# Nanobody replacements against an Actinomycetota ATP-binding protein

The target is an ATP-binding protein from Actinomycetota.

Target sequence: MTHSHIAFSRSITVQPDTSQLYEVRRFVESVAADATLDSERTFDLMVAVSEACANAVEHSGSPGLPVKVKAACRGGRLVIQICDYGGFRLPSTANGFQRDHRGLGLPLMVALMDEVRIAKLSGGGTKVTLSVKLPAPALC

Starting nanobody, numbered sequentially along the chain: QVQLQESGGGLVQAGGSLRLSCAVSGIIVSDYRMYWYRQAPGKQRELVAIIFRDGRTFYADSAKGRFTISRDNTKNTVYLQMDNLKPEDTAVYYCNARRGDDEYWGQGTQVTVSS

Computed backbone of the complex, before any changes:
Amino acid sequence: MTHSHIAFSRSITVQPDTSQLYEVRRFVESVAADATLDSERTFDLMVAVSEACANAVEHSGSPGLPVKVKAACRGGRLVIQICDYGGFRLPSTANGFQRDHRGLGLPLMVALMDEVRIAKLSGGGTKVTLSVKLPAPALC
Amino acid sequence: QVQLQESGGGLVQAGGSLRLSCAVSGIIVSDYRMYWYRQAPGKQRELVAIIFRDGRTFYADSAKGRFTISRDNTKNTVYLQMDNLKPEDTAVYYCNARRGDDEYWGQGTQVTVSS
Repeated sequence: MTHSHIAFSRSITVQPDTSQLYEVRRFVESVAADATLDSERTFDLMVAVSEACANAVEHSGSPGLPVKVKAACRGGRLVIQICDYGGFRLPSTANGFQRDHRGLGLPLMVALMDEVRIAKLSGGGTKVTLSVKLPAPALC
Repeated sequence: QVQLQESGGGLVQAGGSLRLSCAVSGIIVSDYRMYWYRQAPGKQRELVAIIFRDGRTFYADSAKGRFTISRDNTKNTVYLQMDNLKPEDTAVYYCNARRGDDEYWGQGTQVTVSS
């Protein structure tokens, strides 16, 4: 008799500052464990989520605009979505512009994940979707 | 049984070069994803470079264009060629191997870049 495979969906909302990245890490570690990812894939996911969250913090512009991290386990995949809702950014350097996809994170996310999607939200902000396949047999 | 032994660190002037080696025994390096990390005093350990099992490479922005990770399967050894070194590259450099739930770390080698 096998244990039932349970789809789940959970989320956490954090303020866009570096002190909150620890809370996101704990959330993702918990979700990865429940999805039975091995250590290598859990590390890959943690790296990709960390990069996406760092980008979200940079793009939020103003303190107090939250970052939402959603996790869903279904269809044999663990899917993490990182949403920031900043539509306006204050300049941080002489050039004043930091591209969403220029950092070290996008190539690394693509190298580590089974799927990466990036979308602009209609009210401003960015949604990054990260997906990893679960080991067979999939628990969700 | 599994050992990752880093070597090649030392003191070098800014603008200089070093080649780090990670000699591996007990596993076959081409079966593992191989990493270089570094940790400066008072800072968190940070990724420097990856060589994947299929030979693709990845570099952190701080290393891109200056550092090269490579692998010699006949010597079961991973290298980090570091060129145009800067004082901010001063750190202990660690070799790391991962495959599934297997993970191994070396003891580290000190790199010190003087201005």

All structures and outcomes here are computed predictions, and none has been measured in a laboratory.

## Round 1: R53L + R99S

In the starting nanobody, R53 of CDR2 forms a salt bridge with target E40, which R99 of CDR3 only grazes. Replacing them with leucine and serine is predicted to weaken binding, so the starting design remains the current lead. The variant cannot be placed reliably on the target. Leucine's inability to form the salt bridge is a likely cause, although R99S may contribute.

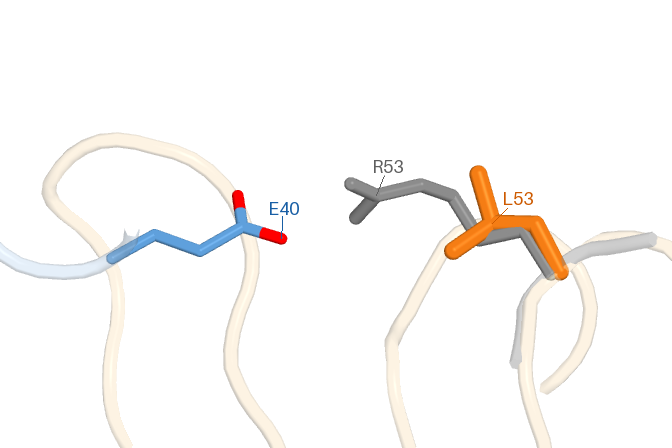
R53L laid onto the earlier pose near target E40, with the old side chain gray, the new one orange and target residues blue. Throughout, dashed lines are the polar contacts of just the one model drawn; the text goes by what most predictions agree on, which may be fewer bonds.

## Round 2: Y35L + R98L

Binder Y35 in CDR1 and R98 in CDR3 both rest against target F43, and R98 also hydrogen-bonds to target S39. With leucine at both positions, the design is expected to be a stronger binder and becomes the current lead. Both leucines contact F43, L98 also lies against target S39 and E40, and binder D101 gains a hydrogen bond to S39. Nonpolar side chains probably suit the F43 ring, though neither replacement can be credited alone.

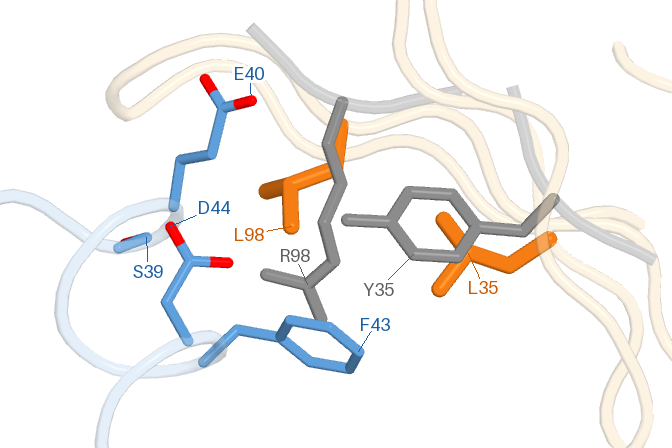
R98L and Y35L beside target S39, E40, F43 and D44.

## Round 3: I28T + Y59G

Neither binder I28 in CDR1 nor Y59 in CDR2 has a consistent contact with the target. Their replacement is predicted to strengthen binding, and both changes are carried forward. T28 and G59 also lack lasting contacts, but binder D61 now meets target L104, while binder L98 loses its contact with target S39. The effect may be indirect, and the contacts do not clearly explain it.

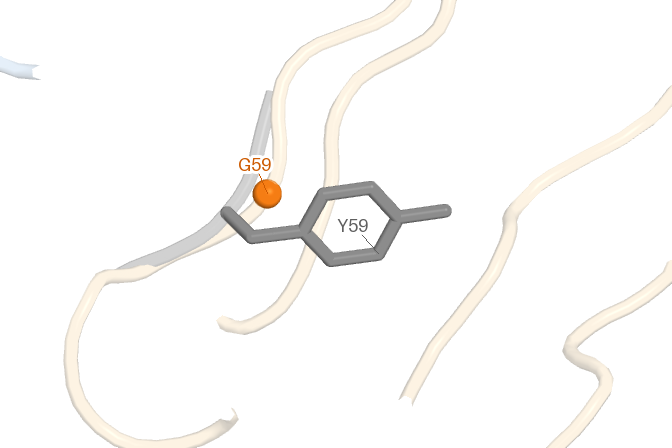
Y59G, with no target residue near enough to be drawn.

## Round 4: F52L + R56N

In CDR2, F52 sits against target L112, and R56 brushes target A111. The variant is expected to be a stronger binder and takes over as the current lead. L52 makes only light contact with A111 and L112, and N56 has no persistent partner. The reduced contact does not account for the gain, though less bulk or less charge may suit this nonpolar stretch of helix.

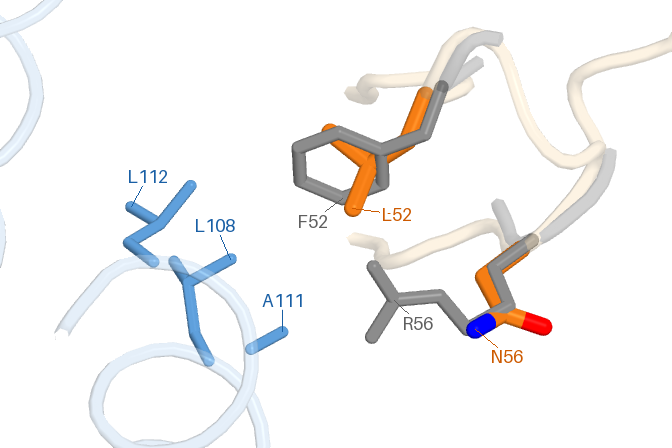
F52L and R56N near target L108, A111 and L112.

## Round 5: L98R + R99Y

Binder L98 lies against target E40 and F43, while R99 skims E40. Restoring arginine at 98 alongside tyrosine at 99 is predicted to weaken binding greatly, and the lead stands. R98 still reaches F43, but Y99 makes no consistent contact. E40 loses both its salt bridge with binder R53 and its hydrogen bonds with the backbone of binder G100. Disruption of this polar network probably explains much of the loss.

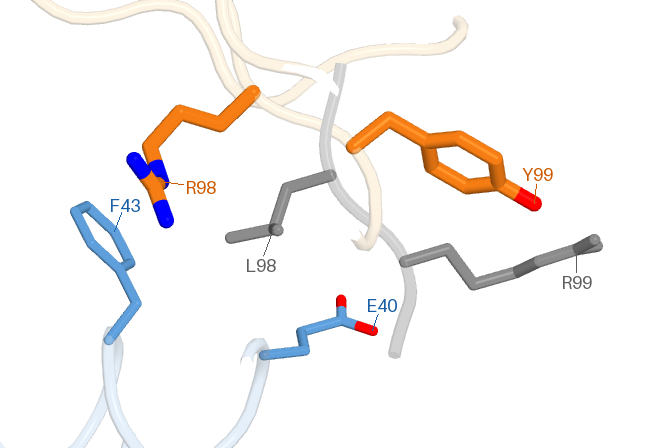
L98R and R99Y beside target E40 and F43.

## Round 6: R33T + L35F

In CDR1, R33 rests against target E40 and forms salt bridges with both E40 and D44, while L35 contacts target F43. A far weaker binder is expected from these replacements, which are dropped. No dependable model of the complex emerges. Threonine is short and uncharged, so it presumably leaves the acidic pair without a key partner. A ring at 35 may also fit less well than leucine.

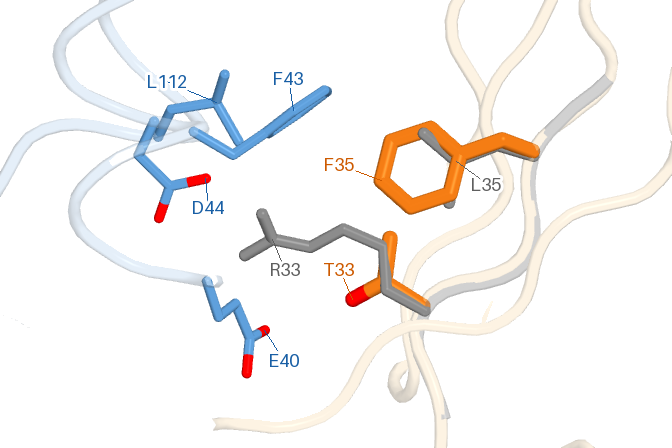
R33T and L35F laid onto the earlier pose, with target E40, F43, D44 and L112.

## Round 7: L98F + D101E

Binder L98 contacts target E40 and F43. Binder D101 lies against target D38 and hydrogen-bonds to target S39, including its backbone. The pair is predicted to leave binding about unchanged, so the current lead is kept. F98 and E101 preserve those interactions, and each adds close contact with S39. These positions appear to tolerate larger side chains when 98 stays hydrophobic and 101 stays acidic.

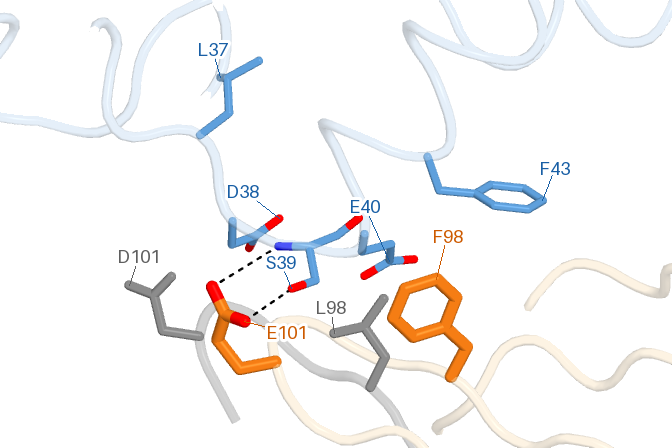
D101E and L98F with target L37, D38, S39, E40 and F43.

## Round 8: R33Y + F58W

Binder R33 pairs with target E40 and D44, and F58 in CDR2 covers target P107, L108 and A111. Tyrosine and tryptophan here are predicted to weaken binding sharply, and neither is retained. The variant's position on the target is uncertain. As in round 6, removing the positive charge at 33 is a plausible cause, although the bulkier tryptophan could also crowd the target helix.

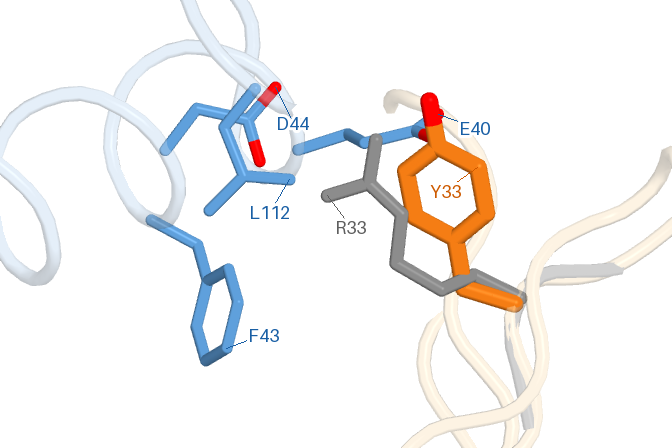
R33Y overlaid on the earlier pose, with target E40, F43, D44 and L112.

## Round 9: R53H + G100D

Both binder residues engage target E40, R53 through a salt bridge and G100 through backbone hydrogen bonds. This design is expected to be a much weaker binder, leaving the lead unchanged. H53 offers E40 a hydrogen bond in place of the salt bridge. D100 keeps the backbone bonds and adds one to target S39, but brings its negative charge close to target D38 and E40. Repulsion and the lost charge pairing probably outweigh the added hydrogen bonding.

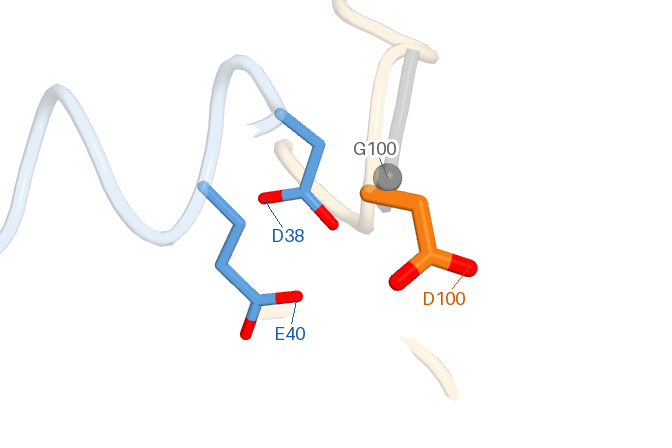
G100D beside target D38 and E40.

## Round 10: L52Y + G100N

Binder L52 lightly contacts target A111 and L112, and the backbone of binder G100 bonds to target E40. These replacements are predicted to weaken binding substantially and are set aside. No reliable arrangement of the complex is found. Asparagine is neutral, so the repulsion proposed in round 9 cannot apply. Position 100 may need the small size or backbone freedom of glycine, or tyrosine may fit poorly at 52.

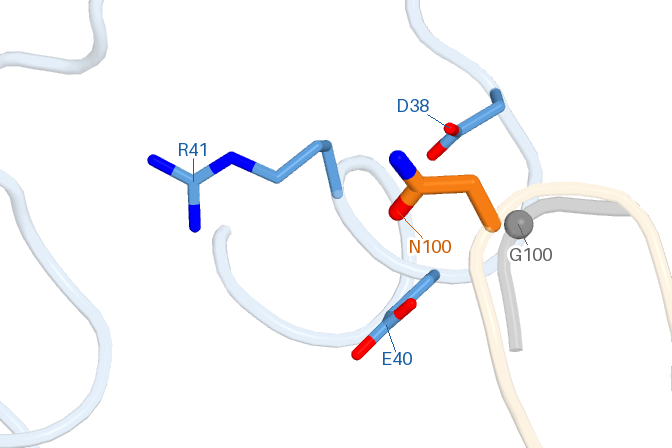
G100N laid onto the earlier pose near target D38, E40 and R41.

## Round 11: L35F + L52N

Binder L35 sits against target F43, while L52 just reaches target A111 and L112. The result is expected to be a far weaker binder than the current lead, which stays. F35 maintains contact with F43, but N52 has no stable partner, and binder F58 loses contact with target P107. A polar residue may be ill suited beside this nonpolar helix, or the larger ring at 35 may shift the nanobody.

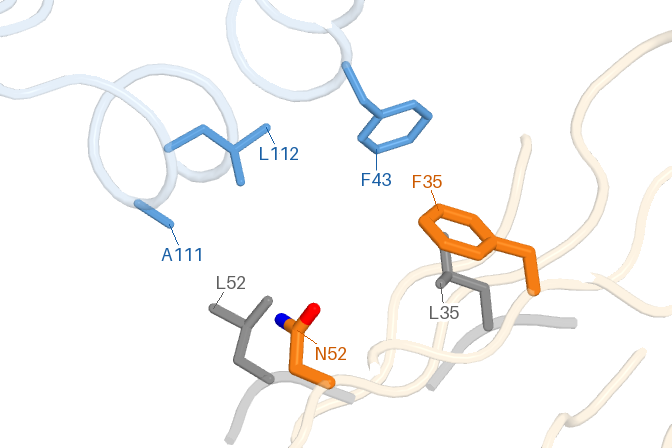
L35F and L52N with target F43, A111 and L112.

## Round 12: L52V + D101Y

Binder L52 sits at the fringe of target A111 and L112, while D101 contacts target D38 and hydrogen-bonds to S39. Introducing valine and tyrosine is predicted to weaken binding severely, so the lead holds. The modelled placement is too uncertain to assign contacts. Tyrosine probably cannot reproduce the carboxylate's hydrogen bonds, though the shorter, beta-branched valine may share the blame.

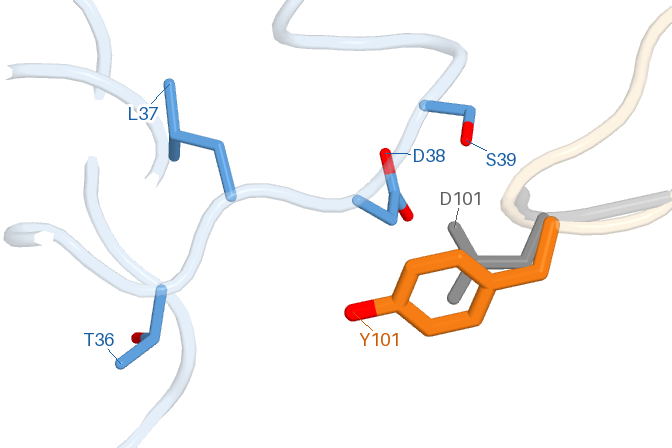
D101Y overlaid on the earlier pose, with target T36, L37, D38 and S39.

## Round 13: R53N + D101H

Binder R53 supplies a salt bridge to target E40, and D101 supplies hydrogen bonds to the adjacent target S39. With asparagine and histidine in their places, a much weaker binder is expected, and the variant is not kept. It has no well-defined bound position. Removing both charges likely undermines the polar contacts on these neighbouring helix residues.

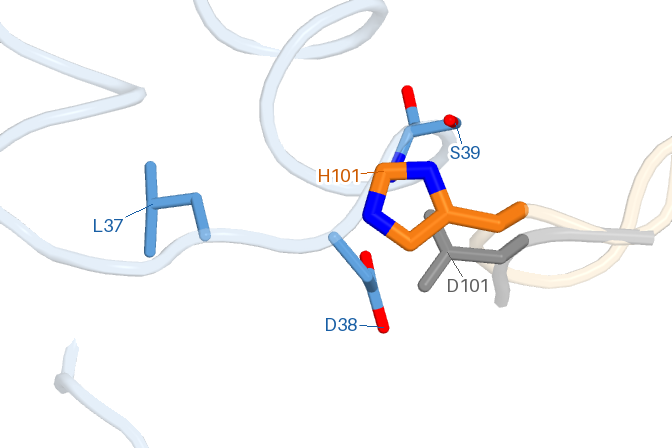
D101H laid onto the earlier pose near target L37, D38 and S39.

## Round 14: L98I + D101R

In CDR3, L98 meets target E40 and F43, and D101 engages target D38 and S39. Together the replacements are predicted to weaken binding greatly, and the lead is unchanged. I98 contacts S39 and E40 but misses F43. R101 lies against D38 without forming a salt bridge, and the hydrogen bonds to S39 disappear. Either loss could be responsible, suggesting that geometry matters here as well as hydrophobicity and charge.

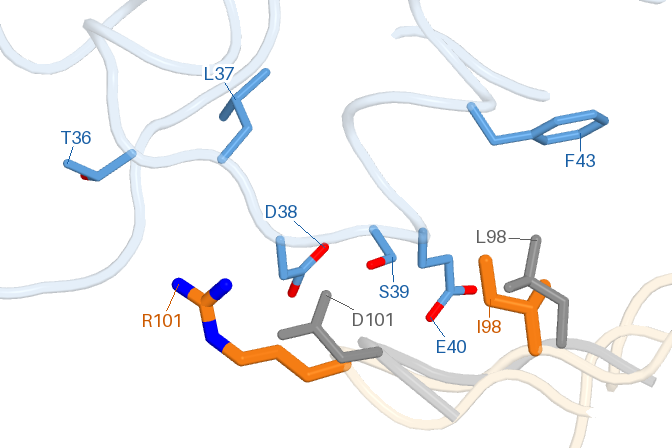
D101R and L98I with target T36 through E40 and F43.

## Round 15: I50Y + D101H

Binder I50 in CDR2 touches both target F43 and L108, while D101 contacts target D38 and bonds to S39. The variant is expected to be a far weaker binder and is not adopted. Its contacts cannot be modelled with confidence. Tyrosine may be too large for the space by F43 and L108, but D101H, shared with round 13, could be sufficient to cause the loss.

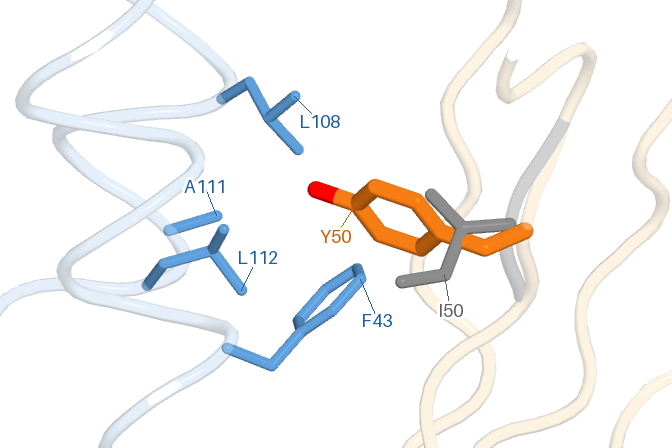
I50Y overlaid on the earlier pose, with target F43, L108, A111 and L112.

## Final design: I28T + Y35L + F52L + R56N + Y59G + R98L

The best design is the lead from round 4, which also carries the replacements from rounds 2 and 3. It is expected to be a far stronger binder than the starting nanobody, and its interface is predicted with moderate confidence.

Final sequence: QVQLQESGGGLVQAGGSLRLSCAVSGITVSDYRMLWYRQAPGKQRELVAIILRDGNTFGADSAKGRFTISRDNTKNTVYLQMDNLKPEDTAVYYCNALRGDDEYWGQGTQVTVSS

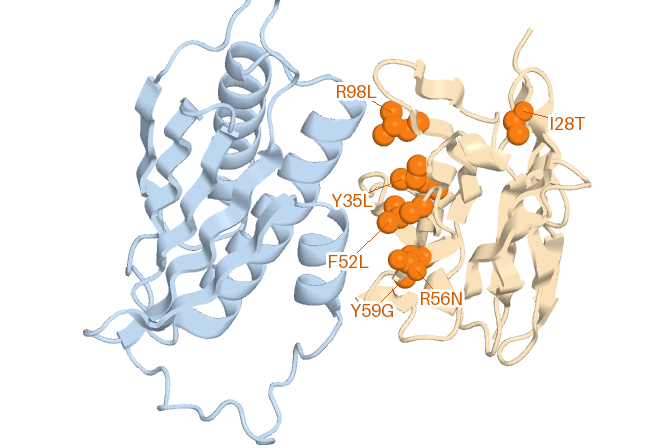
The final complex, with the target pale blue, the binder pale orange and side chains that differ from the start as orange spheres.

## What the predictions favor

Because replacements come in pairs, preferences at single positions are inferences.

Against the target's acidic patch, the predictions favor arginine at binder 33, pairing with E40 and D44, and at 53, pairing with E40. They also favor glycine at binder 100, whose backbone bonds to E40, and a carboxylate at 101, aspartate or glutamate, for hydrogen bonding to target S39.

Around target F43, the favored binder side chains are hydrophobic: L35, framework L47, I50 and L98, with phenylalanine apparently tolerated at 98. Binder F58 extends this nonpolar surface over target P107, L108 and A111, and leucine fares best at binder 52 despite its light contact.

The predictions argue against removing either arginine, replacing G100, or putting tyrosine, histidine or arginine at 101. Aromatic rings at 35, 50 or 52, asparagine or valine at 52, and arginine or isoleucine at 98 also appear in designs with weaker predicted binding. The favored binder keeps its salt bridges and hydrogen bonds around target S39, E40 and D44, and surrounds F43 with closely fitting nonpolar side chains.